# Side chains at the interface of a minibinder and a DUF4440 protein

The target is a DUF4440 domain-containing protein.

Target sequence: MKKIILGLFLAIAGTQWSAAQNSTADQEIIKLSREKWRWMADKNVAVLDSLFDEKSMFVHMGGSWGKQRELETIKSGGIWYKKADIHEVSVKVINNTAILLNRIDLLAVVGGNEVTNPFMVTEIYVKQNGNWKLGVLSFTRLLTPSGR

Starting binder sequence: GGKVEVAGVLVRDENGDLAFDDDKEFKDDAEAKQDLVTALWYLMMIDLEEVKGDPRLRAAVVKILRKMAAGAEKIGQKPLYKSTKELLEKVLQ

The predicted pose of the binder on its target:
Amino acid sequence: MKKIILGLFLAIAGTQWSAAQNSTADQEIIKLSREKWRWMADKNVAVLDSLFDEKSMFVHMGGSWGKQRELETIKSGGIWYKKADIHEVSVKVINNTAILLNRIDLLAVVGGNEVTNPFMVTEIYVKQNGNWKLGVLSFTRLLTPSGR
Amino acid sequence: GGKVEVAGVLVRDENGDLAFDDDKEFKDDAEAKQDLVTALWYLMMIDLEEVKGDPRLRAAVVKILRKMAAGAEKIGQKPLYKSTKELLEKVLQ
Repeated sequence: MKKIILGLFLAIAGTQWSAAQNSTADQEIIKLSREKWRWMADKNVAVLDSLFDEKSMFVHMGGSWGKQRELETIKSGGIWYKKADIHEVSVKVINNTAILLNRIDLLAVVGGNEVTNPFMVTEIYVKQNGNWKLGVLSFTRLLTPSGR
Repeated sequence: GGKVEVAGVLVRDENGDLAFDDDKEFKDDAEAKQDLVTALWYLMMIDLEEVKGDPRLRAAVVKILRKMAAGAEKIGQKPLYKSTKELLEKVLQ
């Protein structure tokens, strides 16, 4: 019984790598990322404060900043991440580091002005004392070939 | 060669300098608003100390923000005009 199961896993190692993208750790990170977008939309800075590592970095179009500026910006609504329409998600977990990419259409409110942009968003999580903490949130604006 | 899109109405020109795309045309005011706000997002994230410390970059950013404010006024977007002018004032301080 175990030998037959092991043989199947070995015979499909290439496809197992693709299937393993949805392992238990992958599922945890995918869920956490969805919750993060919801907490950002809700301006829930208390929960985000606990999620964001103290050394976290946030990369936007035009620059980057640290945790405190990001939390202040969310709290004030300087950038309100109003709705993330997530189209594609991929996760790779390497030891205590998780790298999540999500291709989204983000409805943001910037200085009180609504704008929708396509992004590939990179999220890097580090597991610390049994908990995943966000270390990087990075927005890469996509050039959409078909229409805006 | 040519202009390289950066964010909305923002491009890098042939010299690699940040500039407003004077040649960009929009099908309607909604598309113009989208590109103006996208540019505003980019400029809000730029390190203000870096801009103020680089006279060439500061001059470019001031010129861009003035053109963006004029664009917002042209399409009747008062909140966008106000937000753009507020950033311009920060750069000029």

All structures here are predicted, and every binding outcome is computed from them rather than measured.

## The middle of helix 1

Q: Step 1 makes the replacements L40V+W41F in the starting binder, the first parent. L40 only grazes target V110 and N113, while W41 lies against target M61, I79, A108, V110, V115 and F119. Is the pair likely to strengthen binding?

A: No, it probably weakens it. F41 keeps target M61, I79 and V110 but loses the rest, and binder V37, T38 and M45 also shed contacts, although M45 gains target I79. Looser packing may be responsible, but neither replacement can be blamed alone.

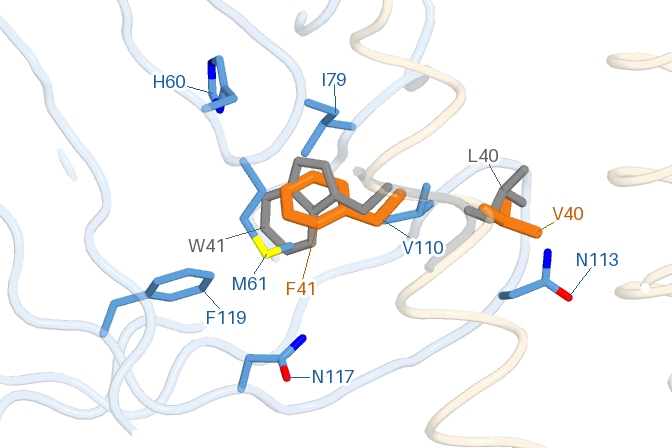
L40V+W41F near target M61, I79, V110 and F119, with old side chains in gray, new ones in orange and target residues in blue. In every panel, a dashed line is a polar contact in that particular model; some don't hold up in repeat predictions, and the text doesn't count them.

Q: Step 2 tries D35W+W41I. Binder D35 has no steady partner on the target, while W41 covers the hydrophobic patch around target M61 and V110. Is this likely to make the binder stickier?

A: No, likely far less sticky. The binder cannot be placed reliably on the target, so there are no contacts to explain the loss or to separate the replacements.

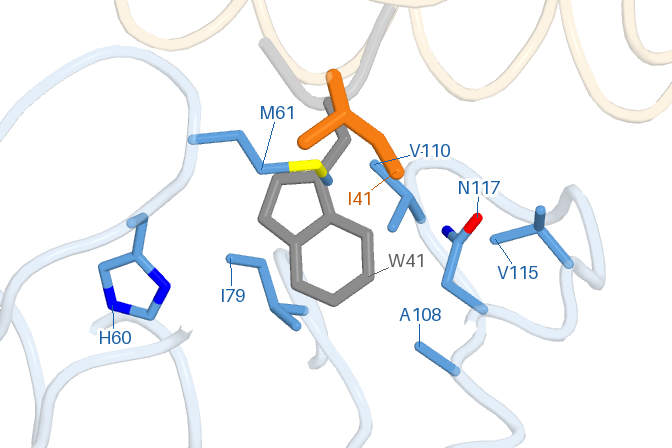
The W41I site, with target M61, I79, A108, V110 and V115.

## Helix 4 and the end of helix 1

Q: Step 3 is L80M, in helix 4. Binder L80 rests against target N113 and hydrogen-bonds to it through its own backbone. Which way does the predicted affinity move?

A: Downward. M80 keeps the backbone bond but loses the packing, even as binder M44 gains contact with target G111. Leucine's branched shape may fit here better than a flexible, unbranched chain.

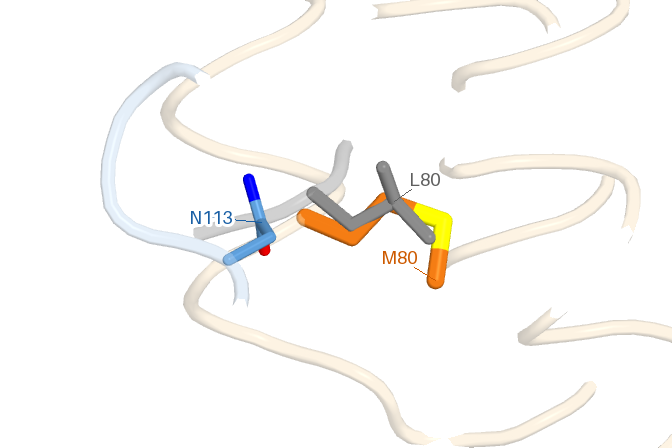
L80M beside target N113.

Q: Step 4 is M45L, at the end of helix 1, where binder M45 touches target H60, M61, G62, G63 and W65. Is it likely to strengthen binding?

A: No, it is probably neutral, and the parent stays. L45 packs against target H60, W65 and I79, and its backbone hydrogen-bonds to target R69. These contacts plausibly offset those lost along the target loop from M61 to G63.

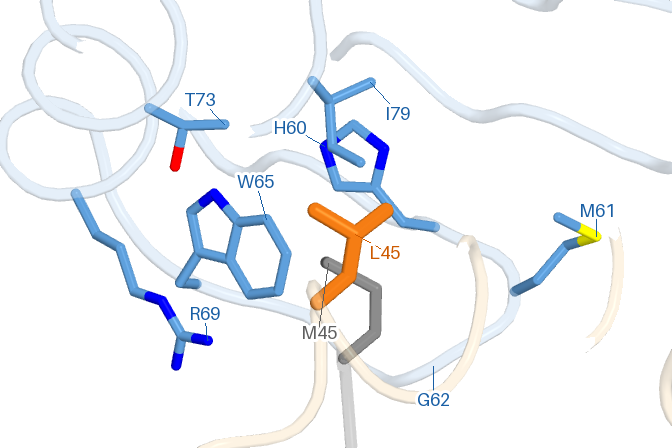
M45L among target H60, M61, G62, W65, R69 and I79.

Q: Step 5 is S83L, in helix 4. Binder S83 hydrogen-bonds to target N113 and to the backbone of target G111. Is the binder likely to become stickier?

A: No, likely less sticky. L83 leans on target G111, but the serine's hydrogen bonds vanish, and binder V37 loses target V110. This polar spot seems better served by a small hydroxyl-bearing side chain than by hydrocarbon bulk.

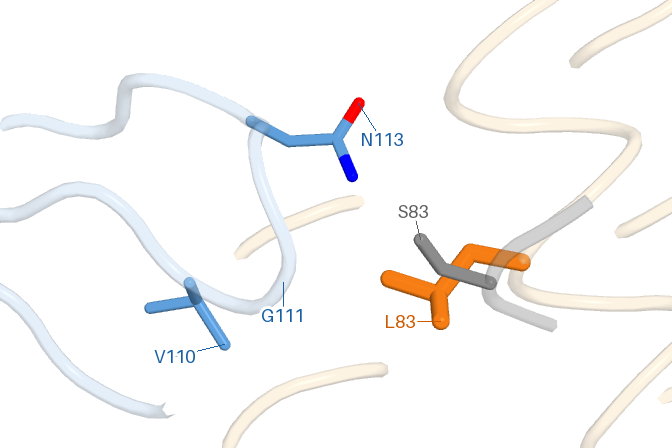
S83L with target V110, G111 and N113.

## Helix 1, its adjoining loop and position 80

Q: Step 6 is W41R, which puts a charged side chain where the binder's tryptophan meets target M61, I79, A108, V110, V115 and F119. In which direction does the computed affinity move?

A: Nowhere; it stays about level, and the parent is kept. R41 still reaches target M61, V110 and F119. Its long hydrocarbon stem may stand in for part of the ring, which suggests that this position need not be aromatic.

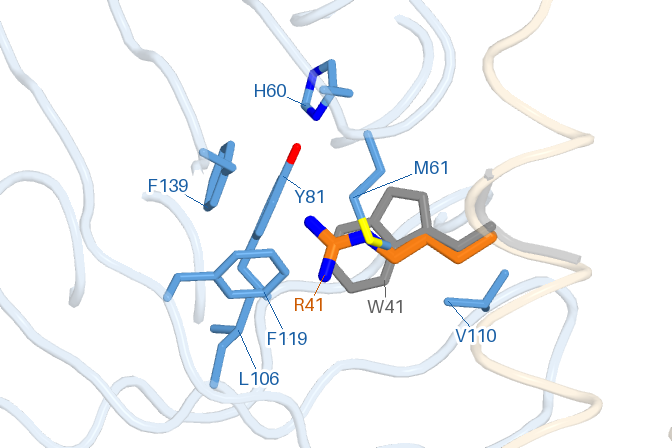
W41R with target M61, Y81, L106, V110 and F119.

Q: Step 7 is I46M, in the loop after helix 1. Binder I46 only brushes target G62. Is the replacement likely to strengthen binding?

A: Yes, likely, and this variant becomes the parent. M46 settles against target G62. Glycine leaves its backbone exposed, and the longer, more flexible methionine probably reaches that surface more easily than isoleucine does.

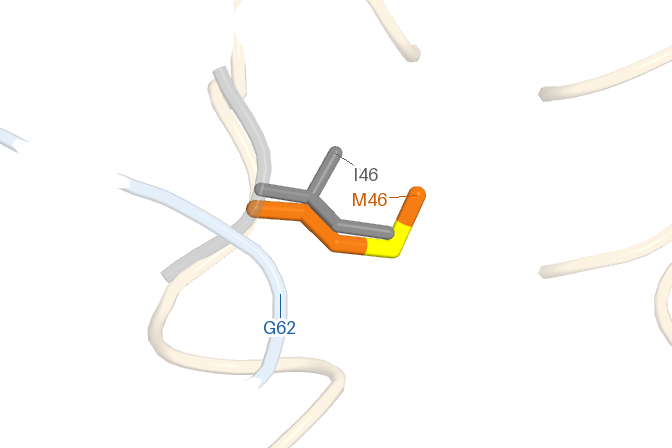
I46M next to target G62.

Q: Step 8 combines Y42Q+L80Q. Binder Y42 lies over target M61 and G62, while L80 has its packing and backbone bond with target N113. Is the pair likely to make the binder stickier?

A: No, likely much less sticky. No dependable bound arrangement emerges. Polar amides may be poor substitutes for the packing surfaces on these helices, but each replacement's share of the loss is unknown.

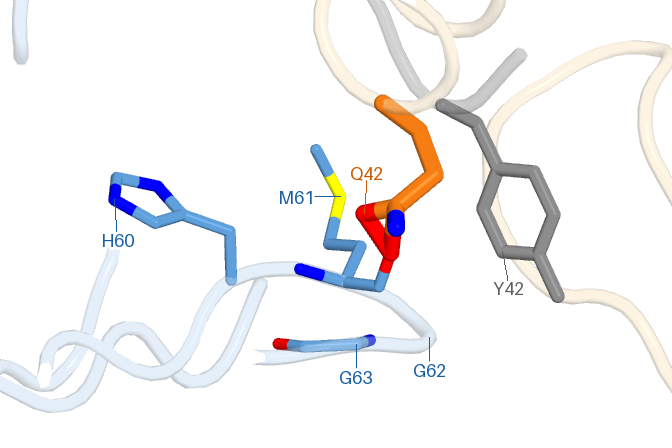
The Y42Q site, with target H60, M61, G62 and G63.

Q: Step 9 is Q34N, in helix 1. In the current parent, Q34 hydrogen-bonds to target N117 and the backbone of target T116. Which way does the predicted affinity move?

A: It hardly moves, so the parent keeps glutamine. The shorter N34 holds the bond to T116 and gives up the one to N117, which appears to matter little in this setting.

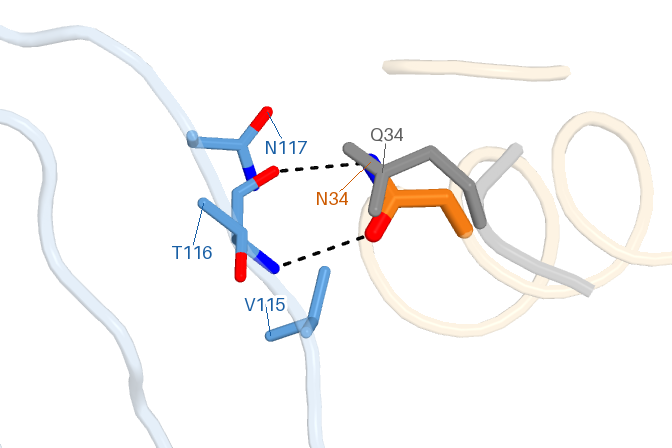
Q34N alongside target V115, T116 and N117.

Q: Step 10 combines Q34H+W41D. Binder Q34 bonds to target T116 and N117, and W41 covers its hydrophobic patch, which in this parent includes target L106. Is the pair likely to strengthen binding?

A: Yes, likely, and both replacements join I46M in the parent. H34 preserves the hydrogen bonds and adds packing against target V115, while D41 touches only target M61 and V110. The histidine ring may help by combining polar and packing roles, but neither replacement is tested alone. The contacts do not explain why aspartate is acceptable beside such a nonpolar surface.

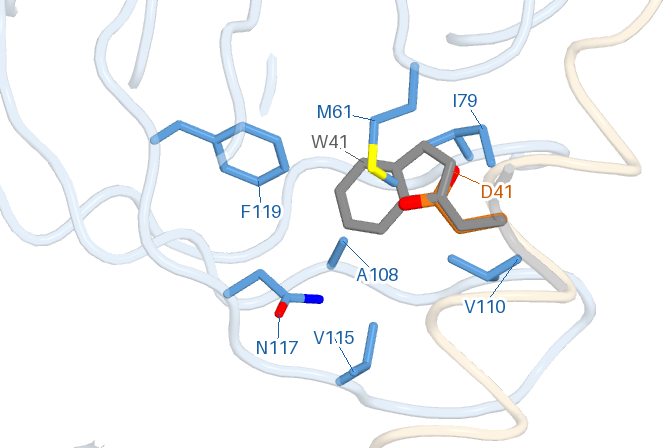
The W41D site, with target M61, I79, V110, V115 and F119.

Q: Step 11 is L80E, placing a carboxylate where the binder's leucine sits against target N113. Is this likely to make the binder stickier?

A: No, likely far less sticky. The prediction yields no trustworthy complex. A charge may be costly to shield from water here, consistent with a preference for leucine's shape and nonpolar surface.

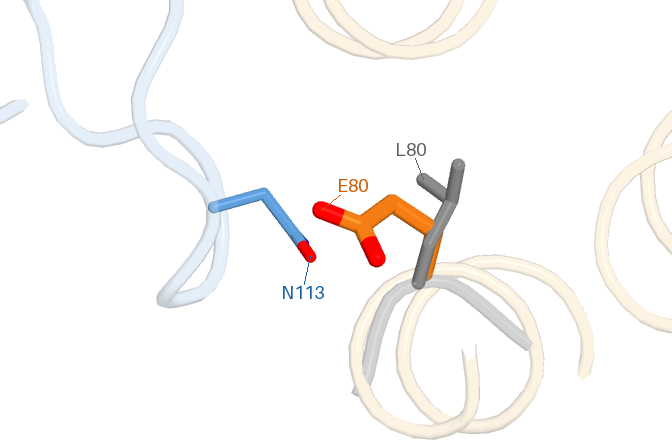
L80E near target N113, with the variant laid onto the earlier design's pose.

## Strand 1 and helix 1

Q: Step 12 combines E5W+L40M. Binder E5, in strand 1, forms a salt bridge with target R141, and L40 skims target V110 and N113. Where does the predicted affinity go?

A: Sharply downward. W5 packs against target L143 and R148, while M40 scarcely reaches target V110. Binder T38 loses target R141, and binder S83 loses its bond to target G111. A new salt bridge between binder E31 and target R148 does not compensate. Letting go of R141 is a plausible cause, though L40M may contribute.

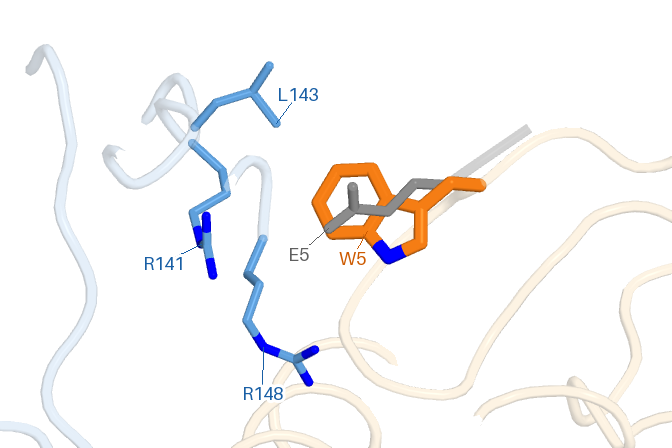
E5W with target R141, L143 and R148.

Q: Step 13 is M45T. In this parent, M45 contacts target H60, G62, W65 and I79. Is threonine likely to strengthen binding?

A: Yes, likely, and it is carried forward. T45 stays against target H60 and W65, hydrogen-bonds to the backbone of target G62, and makes a backbone-to-backbone bond with target G63. Since leucine is neutral in an earlier parent, the gain probably comes from a small polar residue engaging the glycine loop's exposed backbone.

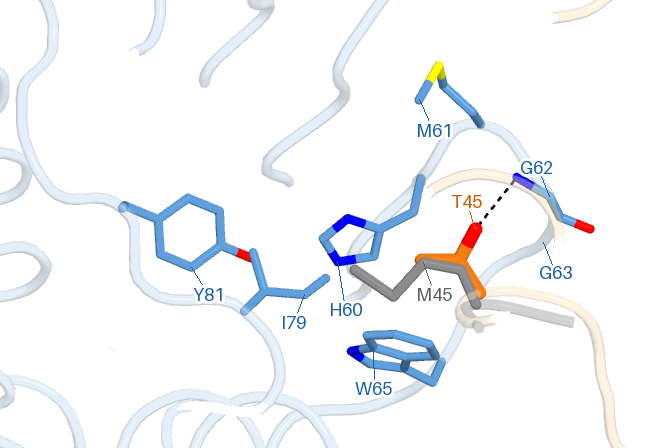
M45T among target H60, G62, G63, W65 and I79.

Q: Step 14 is M44L, in helix 1. Binder M44 rests on target V110 and G111. Is the binder likely to become stickier?

A: No, likely unchanged, and the parent keeps methionine. L44 retains target V110 but not G111, suggesting that either hydrophobic side chain covers the valine adequately.

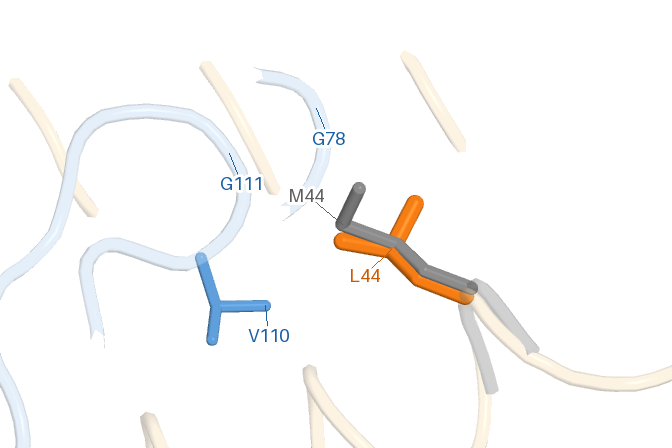
M44L with target G78, V110 and G111.

## Facing target N113 and E114

Q: Step 15 is K33R, in helix 1. Binder K33 makes only glancing contact with target E114. In which direction does the modelled affinity move?

A: Nowhere to speak of, so the parent stands. R33 gains a hydrogen bond to the backbone of target E114, but that bond may do little more than replace one with water.

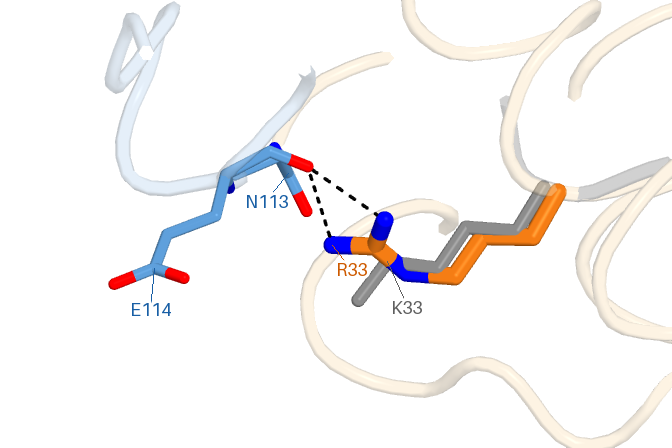
K33R near target N113 and E114.

Q: Step 16 is L80H. Binder L80 still packs against target N113 and bonds to it through the backbone. Is histidine likely to strengthen binding?

A: No, it probably weakens it greatly. H80 both touches and hydrogen-bonds to target N113, but the backbone bond is gone, as is the salt bridge between binder E5 and target R141. The ring may shift how the binder sits; the local contacts alone do not explain so large a drop.

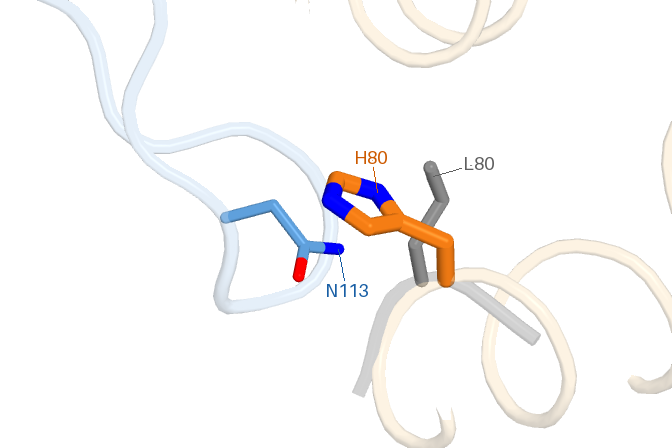
L80H beside target N113.

## The whole interface

The best design carries Q34H+W41D+M45T+I46M. It is predicted to bind far better than the start, and its interface is modelled with confidence.

Final binder sequence: GGKVEVAGVLVRDENGDLAFDDDKEFKDDAEAKHDLVTALDYLMTMDLEEVKGDPRLRAAVVKILRKMAAGAEKIGQKPLYKSTKELLEKVLQ

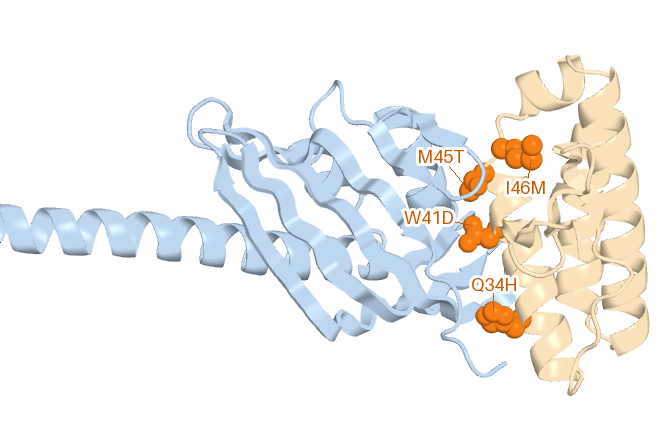
The final complex, with the target in pale blue, the binder in pale orange and the side chains that differ from the start as orange spheres.

The predictions favor a binder whose helix 1 spans the target's H60 to W65 segment and its V110 to N117 stretch. At the former, they prefer threonine at binder position 45 to bond with the glycine backbone, and methionine at 46 to reach target G62, with binder Y42 packing alongside. At the latter, binder position 34 carries a hydrogen-bonding side chain for target T116, supported by binder V37, T38 and a hydrophobic residue at 44.

Binder position 41 follows no simple size rule. Arginine is tolerated and aspartate is favored together with H34, whereas phenylalanine and isoleucine appear only in pairs predicted to bind worse.

Outside that helix, the predictions favor keeping binder L80 against target N113, the small polar S83 beside target G111 and N113, and the acidic E5 opposite target R141. They argue against methionine, polar or charged residues at 80 and leucine at 83 and, less certainly because the evidence comes from paired replacements, against giving up E5 or Y42.